Student: The target is proline iminopeptidase from Bacillales: MRIEEGFINVTGGKVWYRRVMEEGNNLTPLLVLHGGPGSSSLPLHRLDKLAAGRDVIYYDQLGAGFSKGPTDPALWQLDRFVEELGQVREGLGLEEVNILGHSWGTTLLASFLLTKPNGVKSAIFSSPCLSAPRWAEDASRLLKQLPVDVQEIINRCEEDGTTDSEEYKAAMGEFAKRFICRIEVDPEERAKQKELGNLEVYNTMWGPSEFCVKGNLKEFDCTPRLHEIETPSLFLCGRYDEATPESTEYFSSLVPHSELHIFEESAHSCYREQPEEYVRVVNEFIQRVSKTID

The starting minibinder is: RPVIDADDVDEDDLAALRALAAEVRAETGGGNPSAEELYEPFKAFYRAYFEDPSPEAFWEFFHVFFQLYLALSDDDSDPIVYDVD

Predicted starting complex, target first:
């Protein structure tokens, strides 16, 4: 396995990329879009095993990971990240590509596909966020599954504006262990992820928490246009995912050429929670689509 | 070709970053480390070298350091390429 790392010039700065290759790979590569917004590609490097079949490419979106540096909040706009994705494709010569987006990365992927690009052979919507209003409604229902005392803490802190309190953080932890990641995360990895993340991007675009959308994405909803996506698509999420199976299935039903997979033992971090099944399902989907098109 | 403006970094700081790059290269036996492997020694350096380190300037200095490290390599204008088992 061989890895290439470098930088690509984009509007507002430059982005770090990581390309994973094996000798003799000549199939259409997979480009991976990380979540957040403002997280990093680091946790998705678990998908390197897909390089047995084709090149796997990640980049840290501007402001995140090794693409940190720029601080102008005017950069943290959906349209700029859509432009950035096109610039990454061009800089890497990806005339034909498969694209996987995770969480916020699905927002980016759908928005990019609605620009009608050439050469996107397949699309994978991992734990999709394609309607901020629907995400907020789903989050409200999931919050009601928490212990009543946890619900009261969340409601009070959001009303009081005390979402920085230790009790609010503990309540967010109760949500996270059920609906974000159901296995223990290596503390060193968690610390690195936090260090490489950018809360300014996250707060500007999304908000103070997964279930409190106040940023410039708060009215994002591409569901009326999902029928325009002709790209063969896979929708996937965990059974316990905050990107609920009900909403994931709904989004899939709106895309003409789509498949659905639900990871029965996962929440929002399926690539971490069921890594072997995740790699298998993604690999098999890309292989099926390439056989149909070729 | 990296597009980082080293002209905005004073000469003492550039010299310190060059010394760090040479130290990392010696410790890796002249190999091509990943960006993460460059990041860890740089992070330790940045905290120790600057009395009141600017979080805003951290990444600009890291990218200058990364560029200086590439200049010491056999292939200073190309992407970093390395094998894993």
């Amino acid at each position: 396995m061989r890895i290439e790392e470098g930088f690509i010039n984009v509007t507002g700065g430059k982005v770090w990329y990581r390309r994973v290759m094996e000798e003799g790979n000549n199939l259409t590569p997979l480009l991976v879009l990380h979540g957040g917004p403002g997280s990093s590609s680091l946790p998705l490097h678990r998908l390197d095993k897909l390089a047995a079949g084709r090149d796997v490419i990640y980049y840290d979106q501007l402001g995140a990971g090794f693409s940190k540096g720029p601080t102008d909040p005017a950069l943290w706009q959906l349209d700029r990240f859509v432009e950035e994705l096109g610039q990454v494709r061009e800089g890497l010569g990806l005339e034909e590509v498969n694209i996987l987006g995770h969480s916020w990365g699905t927002t980016l992927l759908a928005s990019f596909l609605l620009t009608k690009p050439n050469g996107v052979k397949s699309a994978i919507f991992s734990s999709p966020c394609l309607s901020a209003p629907r995400w907020a409604e789903d989050a409200s229902r999931l919050l009601k599954q928490l212990p009543v005392d946890v619900q009261e803490i969340i409601n009070r802190c959001e009303e009081d504006g005390t979402t920085d309190s230790e009790e609010y953080k503990a309540a967010m932890g109760e949500f996270a262990k059920r609906f974000i990641c159901r296995i223990e995360v290596d503390p060193e990895e968690r610390a690195k992820q936090k260090e490489l993340g950018n809360l300014e991007v996250y707060n500007t675009m999304w908000g103070p928490s997964e279930f409190c959308v106040k940023g410039n994405l708060k009215e994002f909803d591409c569901t009326p246009r999902l029928h325009e996506i002709e790209t063969p698509s896979l929708f996937l999420c965990g059974r316990y995912d905050e990107a609920t199976p009900e909403s994931t299935e709904y989004f899939s039903s709106l895309v003409p050429h789509s498949e659905l997979h639900i990871f029965e033992e996962s929440a929002h971090s399926c690539y971490r929670e069921q890594p072997e099944e995740y790699v298998r399902v993604v690999n098999e989907f890309i292989q099926r689509v390439s056989k149909t098109i070729d | 070709r990296p597009v980082i403006d080293a002209d905005d970094v004073d000469e003492d700081d550039l010299a310190a970053l060059r010394a760090l790059a040479a130290e990392v290269r010696a410790e890796t036996g002249g190999g091509n480390p990943s960006a993460e492997e460059l990041y860890e020694p740089f992070k330790a350096f940045y905290r120790a070298y600057f009395e009141d380190p600017s979080p805003e300037a951290f990444w600009e200095f890291f990218h200058v350091f990364f560029q200086l490290y590439l200049a010491l390599s056999d292939d200073d204008s190309d992407p970093i390429v390395y094998d894993v088992d």

Tutor: All structures and binding effects here are predictions, not measurements, and may be mistaken.

Student: What does the first step, Val3Leu, do?

Tutor: It ranks about the same, so the starting design remains the template, the best design so far. In a binder loop, Val3 only grazes target Lys14, while the longer leucine rests against target Gly69. Trading these contacts seems to matter little.

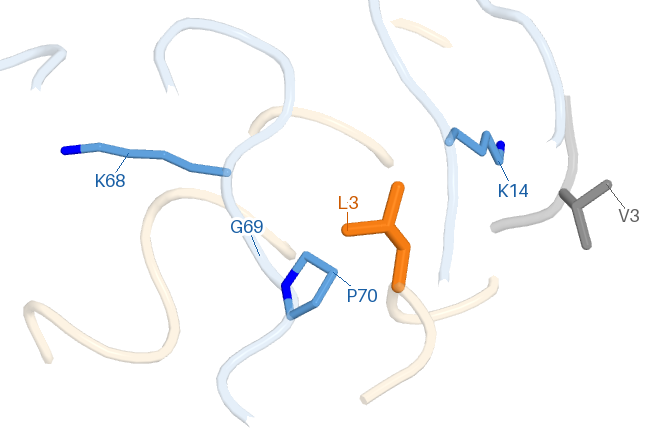
Val3Leu, with the old binder overlaid on the new pose, shows the old side chain in gray, the new in orange, and target Lys14, Lys68, Gly69 and Pro70 in blue. Throughout, dashed lines are the polar contacts of just the one model drawn; the description keeps to bonds found in a majority of the models.

Student: And Ala35Pro/Glu40Arg/Tyr82Phe?

Tutor: That ranks far lower and is dropped. In the template's helix 2, Ala35 nestles against target Trp16 and Phe66 and hydrogen-bonds through its backbone to target Glu5, while Glu40 pairs with target Lys192. Binder Tyr82, on the strand, also hydrogen-bonds to Glu5. Proline lacks a backbone NH, arginine reverses the charge and phenylalanine lacks the hydroxyl. Any could hurt, but the mutant has no reliable pose to show which.

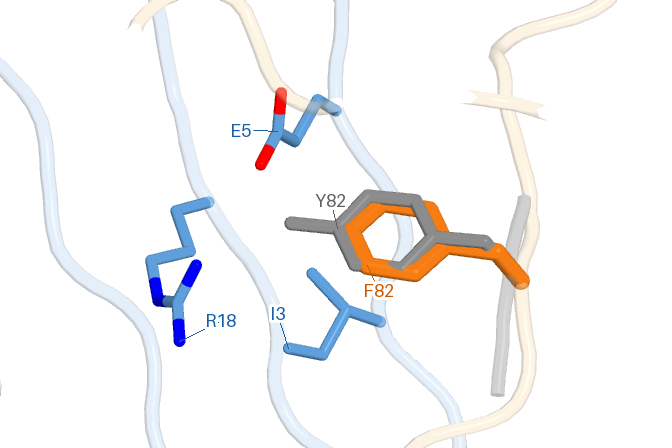
Tyr82Phe is shown with target Ile3, Glu5 and Arg18.

Student: What about Glu60Gln?

Tutor: It ranks higher and becomes the template. The mutation removes a negative charge from helix 3, but neither side chain touches the target steadily. Elsewhere, binder Tyr39 stops leaning on target Glu195. The contacts don't explain the gain.

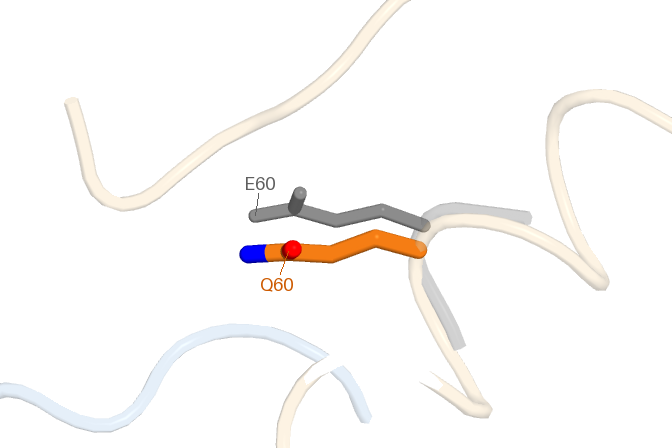
Glu60Gln is shown with no target residue near enough to draw.

Student: How does Pro79Asn/Ile80Asn fare?

Tutor: It ranks level with the template, which stays. Loop residue 79 still touches target Glu4 and adds a hydrogen bond to target Tyr17, without evident benefit. Strand residue 80 keeps its backbone pairing with target Glu5, a bond that needs no particular side chain.

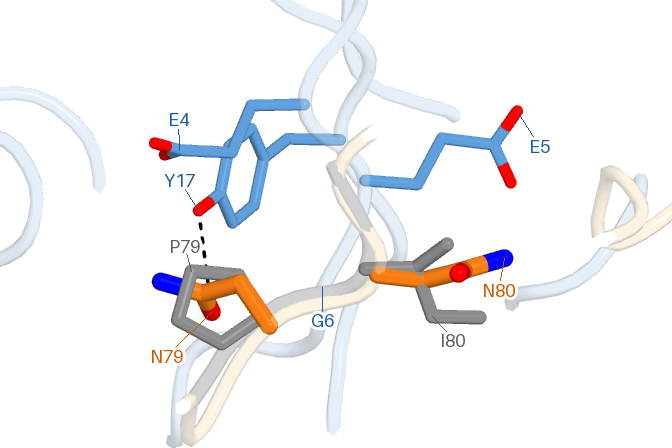
Pro79Asn/Ile80Asn appears beside target Glu4, Glu5, Gly6 and Tyr17.

Student: And His63Tyr/Ile80Arg?

Tutor: The ranking is essentially unchanged, and neither is kept. In helix 3, His63 touches target Phe7 and hydrogen-bonds to the backbone of target Phe66 and Lys68. Tyrosine gives up those bonds but lies against both Phe7 and target Lys14, perhaps an even trade. Binder Arg80 preserves the backbone pairing.

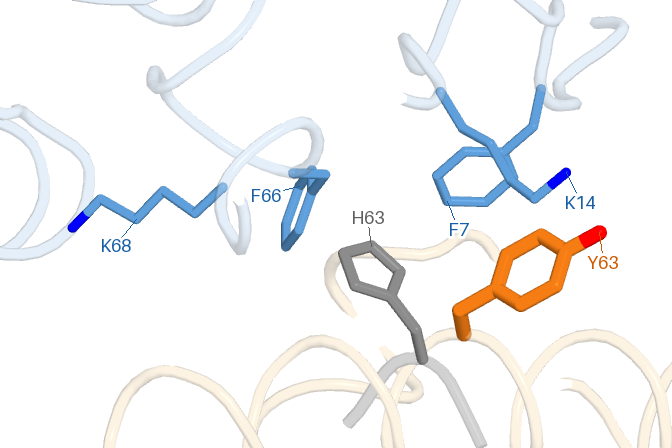
His63Tyr is shown among target Phe7, Lys14, Phe66 and Lys68.

Student: What happens with Asp83Glu?

Tutor: The design ranks lower, so the template stands. On the binder strand, Asp83 forms a salt bridge with target Arg2. Glutamate merely touches that arginine, and binder Val81 loses its own contact with it. The charge is the same, so the extra methylene may spoil the geometry in this design.

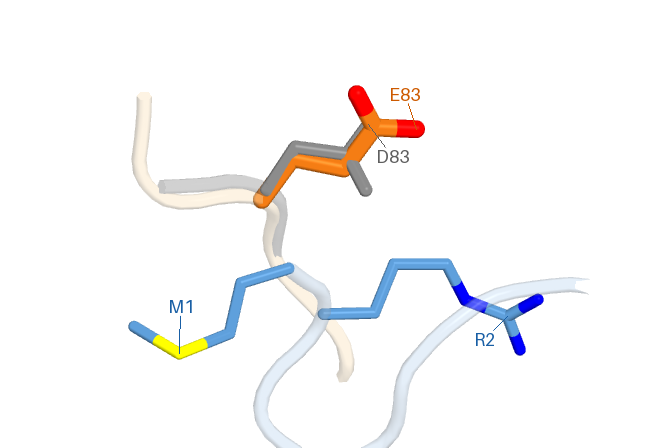
Asp83Glu appears with target Met1 and Arg2.

Student: How about Ala35Ser/Phe62Tyr?

Tutor: This step ranks far lower and is discarded. The binder shifts, Ser35 holds none of alanine's contacts, and binder Glu40 parts from target Lys192. In helix 3, Tyr62 still meets target Phe66 as phenylalanine did. Each mutation adds a hydroxyl near aromatic target residues, where burying it could be costly, but their effects can't be separated.

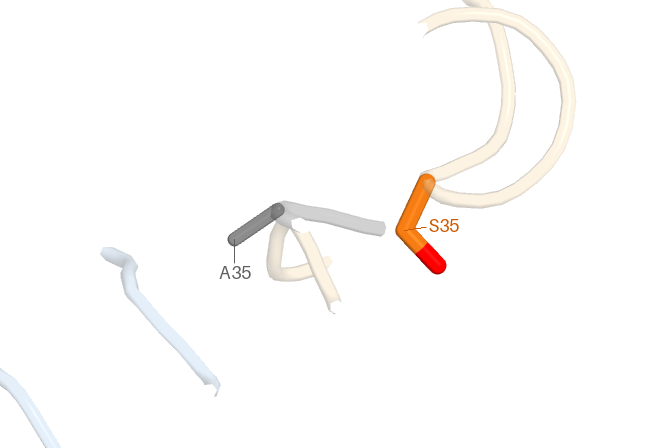
Ala35Ser is shown with the old binder overlaid on the new pose and no target residue near enough to draw.

Student: And Ala35Arg/Phe66Met?

Tutor: It also ranks far below the template, which is retained. Binder Arg35 keeps alanine's contacts, adds a salt bridge to target Glu5 and reaches target Phe7. However, the binder's own Phe66, in helix 3, rests on Phe7, and methionine finds no steady partner. The bridge from binder Glu40 to target Lys192 also goes. The lost ring or the arginine's bulk may outweigh the new contacts.

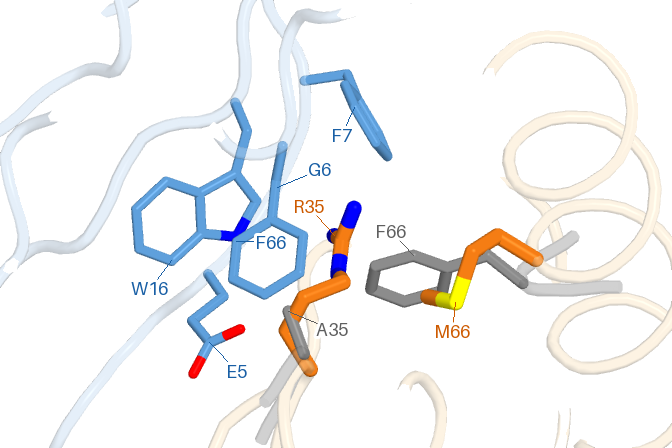
Ala35Arg/Phe66Met is drawn with target Glu5, Phe7, Trp16 and Phe66.

Student: What does Phe62Val/Val84Phe give?

Tutor: A far lower rank, so neither carries forward. In the template, Phe62 contacts target Phe66, and strand residue Val84 pairs with the backbone of target Met1 while touching Met1 and Ile3. Shrinking the first could leave a gap, and enlarging the second could crowd the strand. That is conjecture, since the mutant can't be placed with confidence.

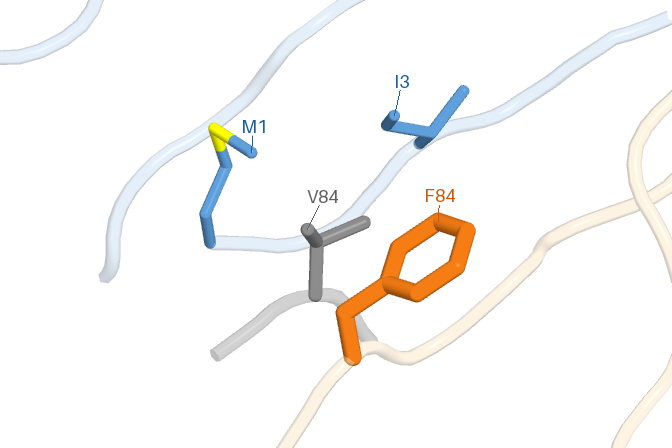
Val84Phe is shown beside target Met1 and Ile3.

Student: And Tyr39Met/Ile80Val?

Tutor: That pair ranks far lower and is set aside. Its binding position is uncertain. The template's Tyr39, in helix 2, sits against target Phe66 and hydrogen-bonds to target Glu195, and methionine has neither ring nor hydroxyl. Since binder position 80 keeps its backbone bond as asparagine or arginine, losing the tyrosine is the likelier cause.

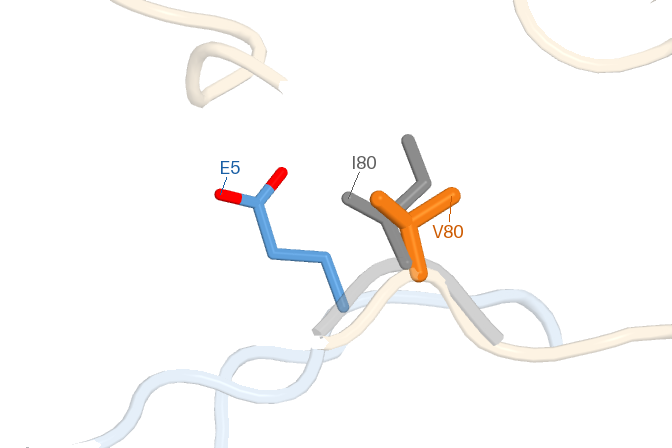
Ile80Val appears next to target Glu5.

Student: What about Glu40Lys/Lys43Phe/Val81Thr?

Tutor: It ranks lower, leaving the template as it is. Helix 2 loses the salt bridges from Glu40 to target Lys192 and from Lys43 to target Glu195, and neither replacement makes a lasting contact. On the strand, Thr81 keeps valine's contact with target Glu4 but not with Arg2. Lost charge pairing plausibly contributes, though the threonine may too.

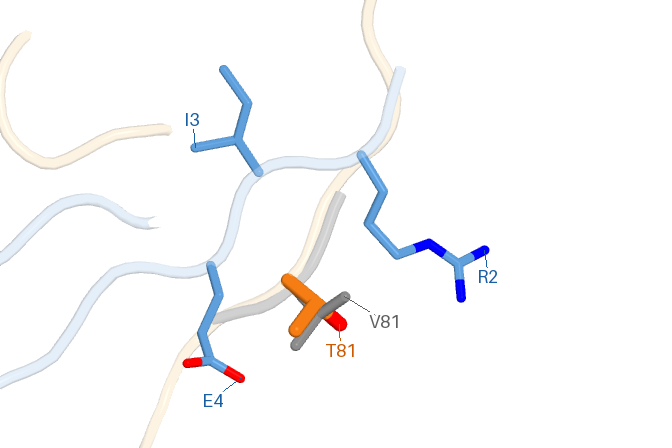
Val81Thr is shown with target Arg2, Ile3 and Glu4.

Student: How does Glu36Leu/Phe66Trp/Asp83Glu do?

Tutor: This combination ranks higher, and all three mutations enter the template. In helix 2, residue 36 exchanges a salt bridge with target Lys192 for hydrophobic contact with target Phe66. Binder Trp66 keeps the contact with target Phe7, and its larger ring reaches target Glu5. Binder Glu83 retains the bridge to target Arg2 this time, while binder His63 loses its bond to the target Phe66 backbone. Because Asp83Glu alone ranks lower, the gain probably comes from the leucine, the tryptophan or both.

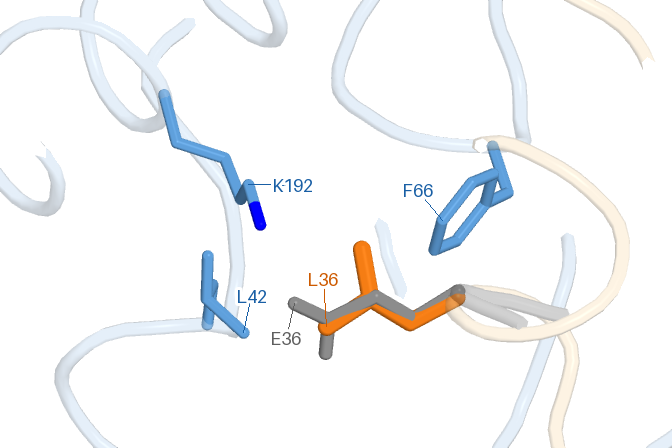
Glu36Leu is drawn with target Leu42, Phe66 and Lys192.

Student: And Phe45Arg?

Tutor: The result ranks far lower and isn't kept. Neither residue at this helix 2 position engages the target steadily, yet other contacts vanish: binder Glu56 with target Thr71, binder Trp59 with target Phe66, and binder His63 with the target Lys68 backbone. The phenylalanine may support the binder's fold, so that a charge there unsettles helix 3.

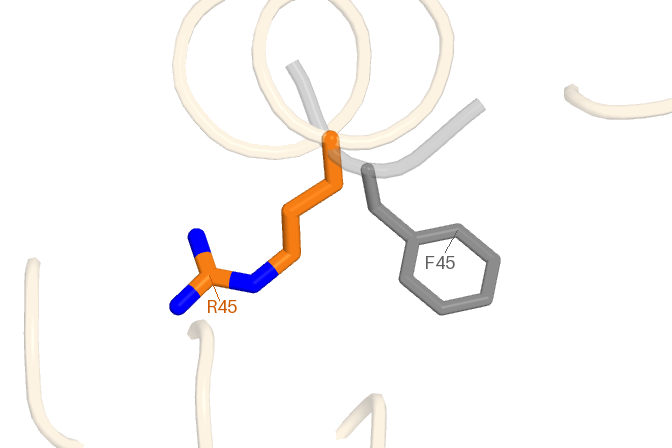
Phe45Arg is shown with the old binder superimposed on the new pose and no target residue within drawing range.

Student: What comes of His63Asp/Glu83Gln?

Tutor: It ranks lower, and the template holds. Binder Asp63 gains a salt bridge to target Lys14 but gives up histidine's contact with target Phe7 and its bond to the target Lys68 backbone. Neutral Gln83 loses the bridge to target Arg2, only brushing it and Met1. Either loss could be responsible.

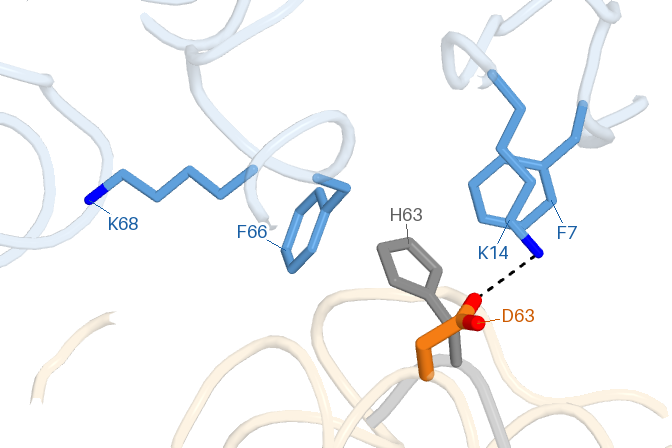
His63Asp appears among target Phe7, Lys14, Phe66 and Lys68.

Student: And Phe62Trp/Pro79Thr?

Tutor: This step ranks higher and becomes the template. Binder residue 62 still meets target Phe66, and residue 79 still meets target Glu4, while binder Glu83 loses its bridge to target Arg2. The broader ring might cover Phe66 better, or threonine might relax the loop, but the contacts don't settle it.

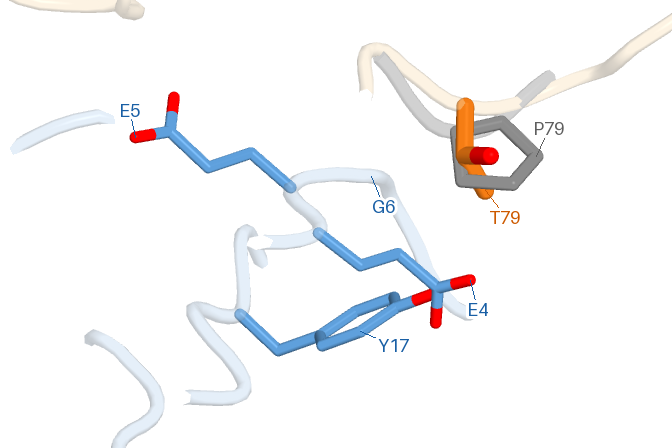
Pro79Thr is shown with target Glu4, Glu5, Gly6 and Tyr17.

Student: Which design is best overall?

Tutor: The one carrying Glu36Leu/Glu60Gln/Phe62Trp/Phe66Trp/Pro79Thr/Asp83Glu. It ranks far higher than the start, and its interface is predicted with confidence.

Its sequence is: RPVIDADDVDEDDLAALRALAAEVRAETGGGNPSALELYEPFKAFYRAYFEDPSPEAFWQFWHVFWQLYLALSDDDSDTIVYEVD

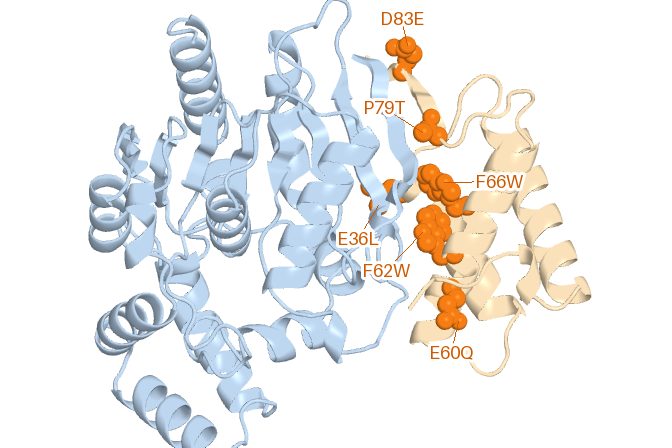
The whole final complex has the target in pale blue and the binder in pale orange, with side chains that differ from the start as orange spheres.

Student: So what does this target want from a binder?

Tutor: The predictions favor hydrophobic, largely aromatic cover for target Phe7, Trp16 and Phe66. Binder Ala35, Leu36, Tyr39, Trp59 and Trp62 gather around target Phe66, while binder Trp66 and a ring at 63, histidine or tyrosine, meet Phe7. Alongside, binder Tyr39 offers target Glu195 a hydrogen bond, and Lys43 offers it a positive charge.

They also favor a strand whose residues 80, 82 and 84 pair with the backbone of target Glu5, Ile3 and Met1. Position 80 accepts varied side chains, while the best design keeps Val81, Tyr82 and Val84. It also has an acidic residue at 83 near target Arg2, though that salt bridge appears dispensable, and it prefers glutamine to glutamate at 60.

The clearest thing to avoid is arginine in place of binder Phe45, even though that position makes no steady target contact. More tentatively, because those mutations come in groups, the predictions disfavor replacing Ala35, removing the rings at binder positions 39, 62, 63 and 66, or giving up Glu40 and Lys43 together.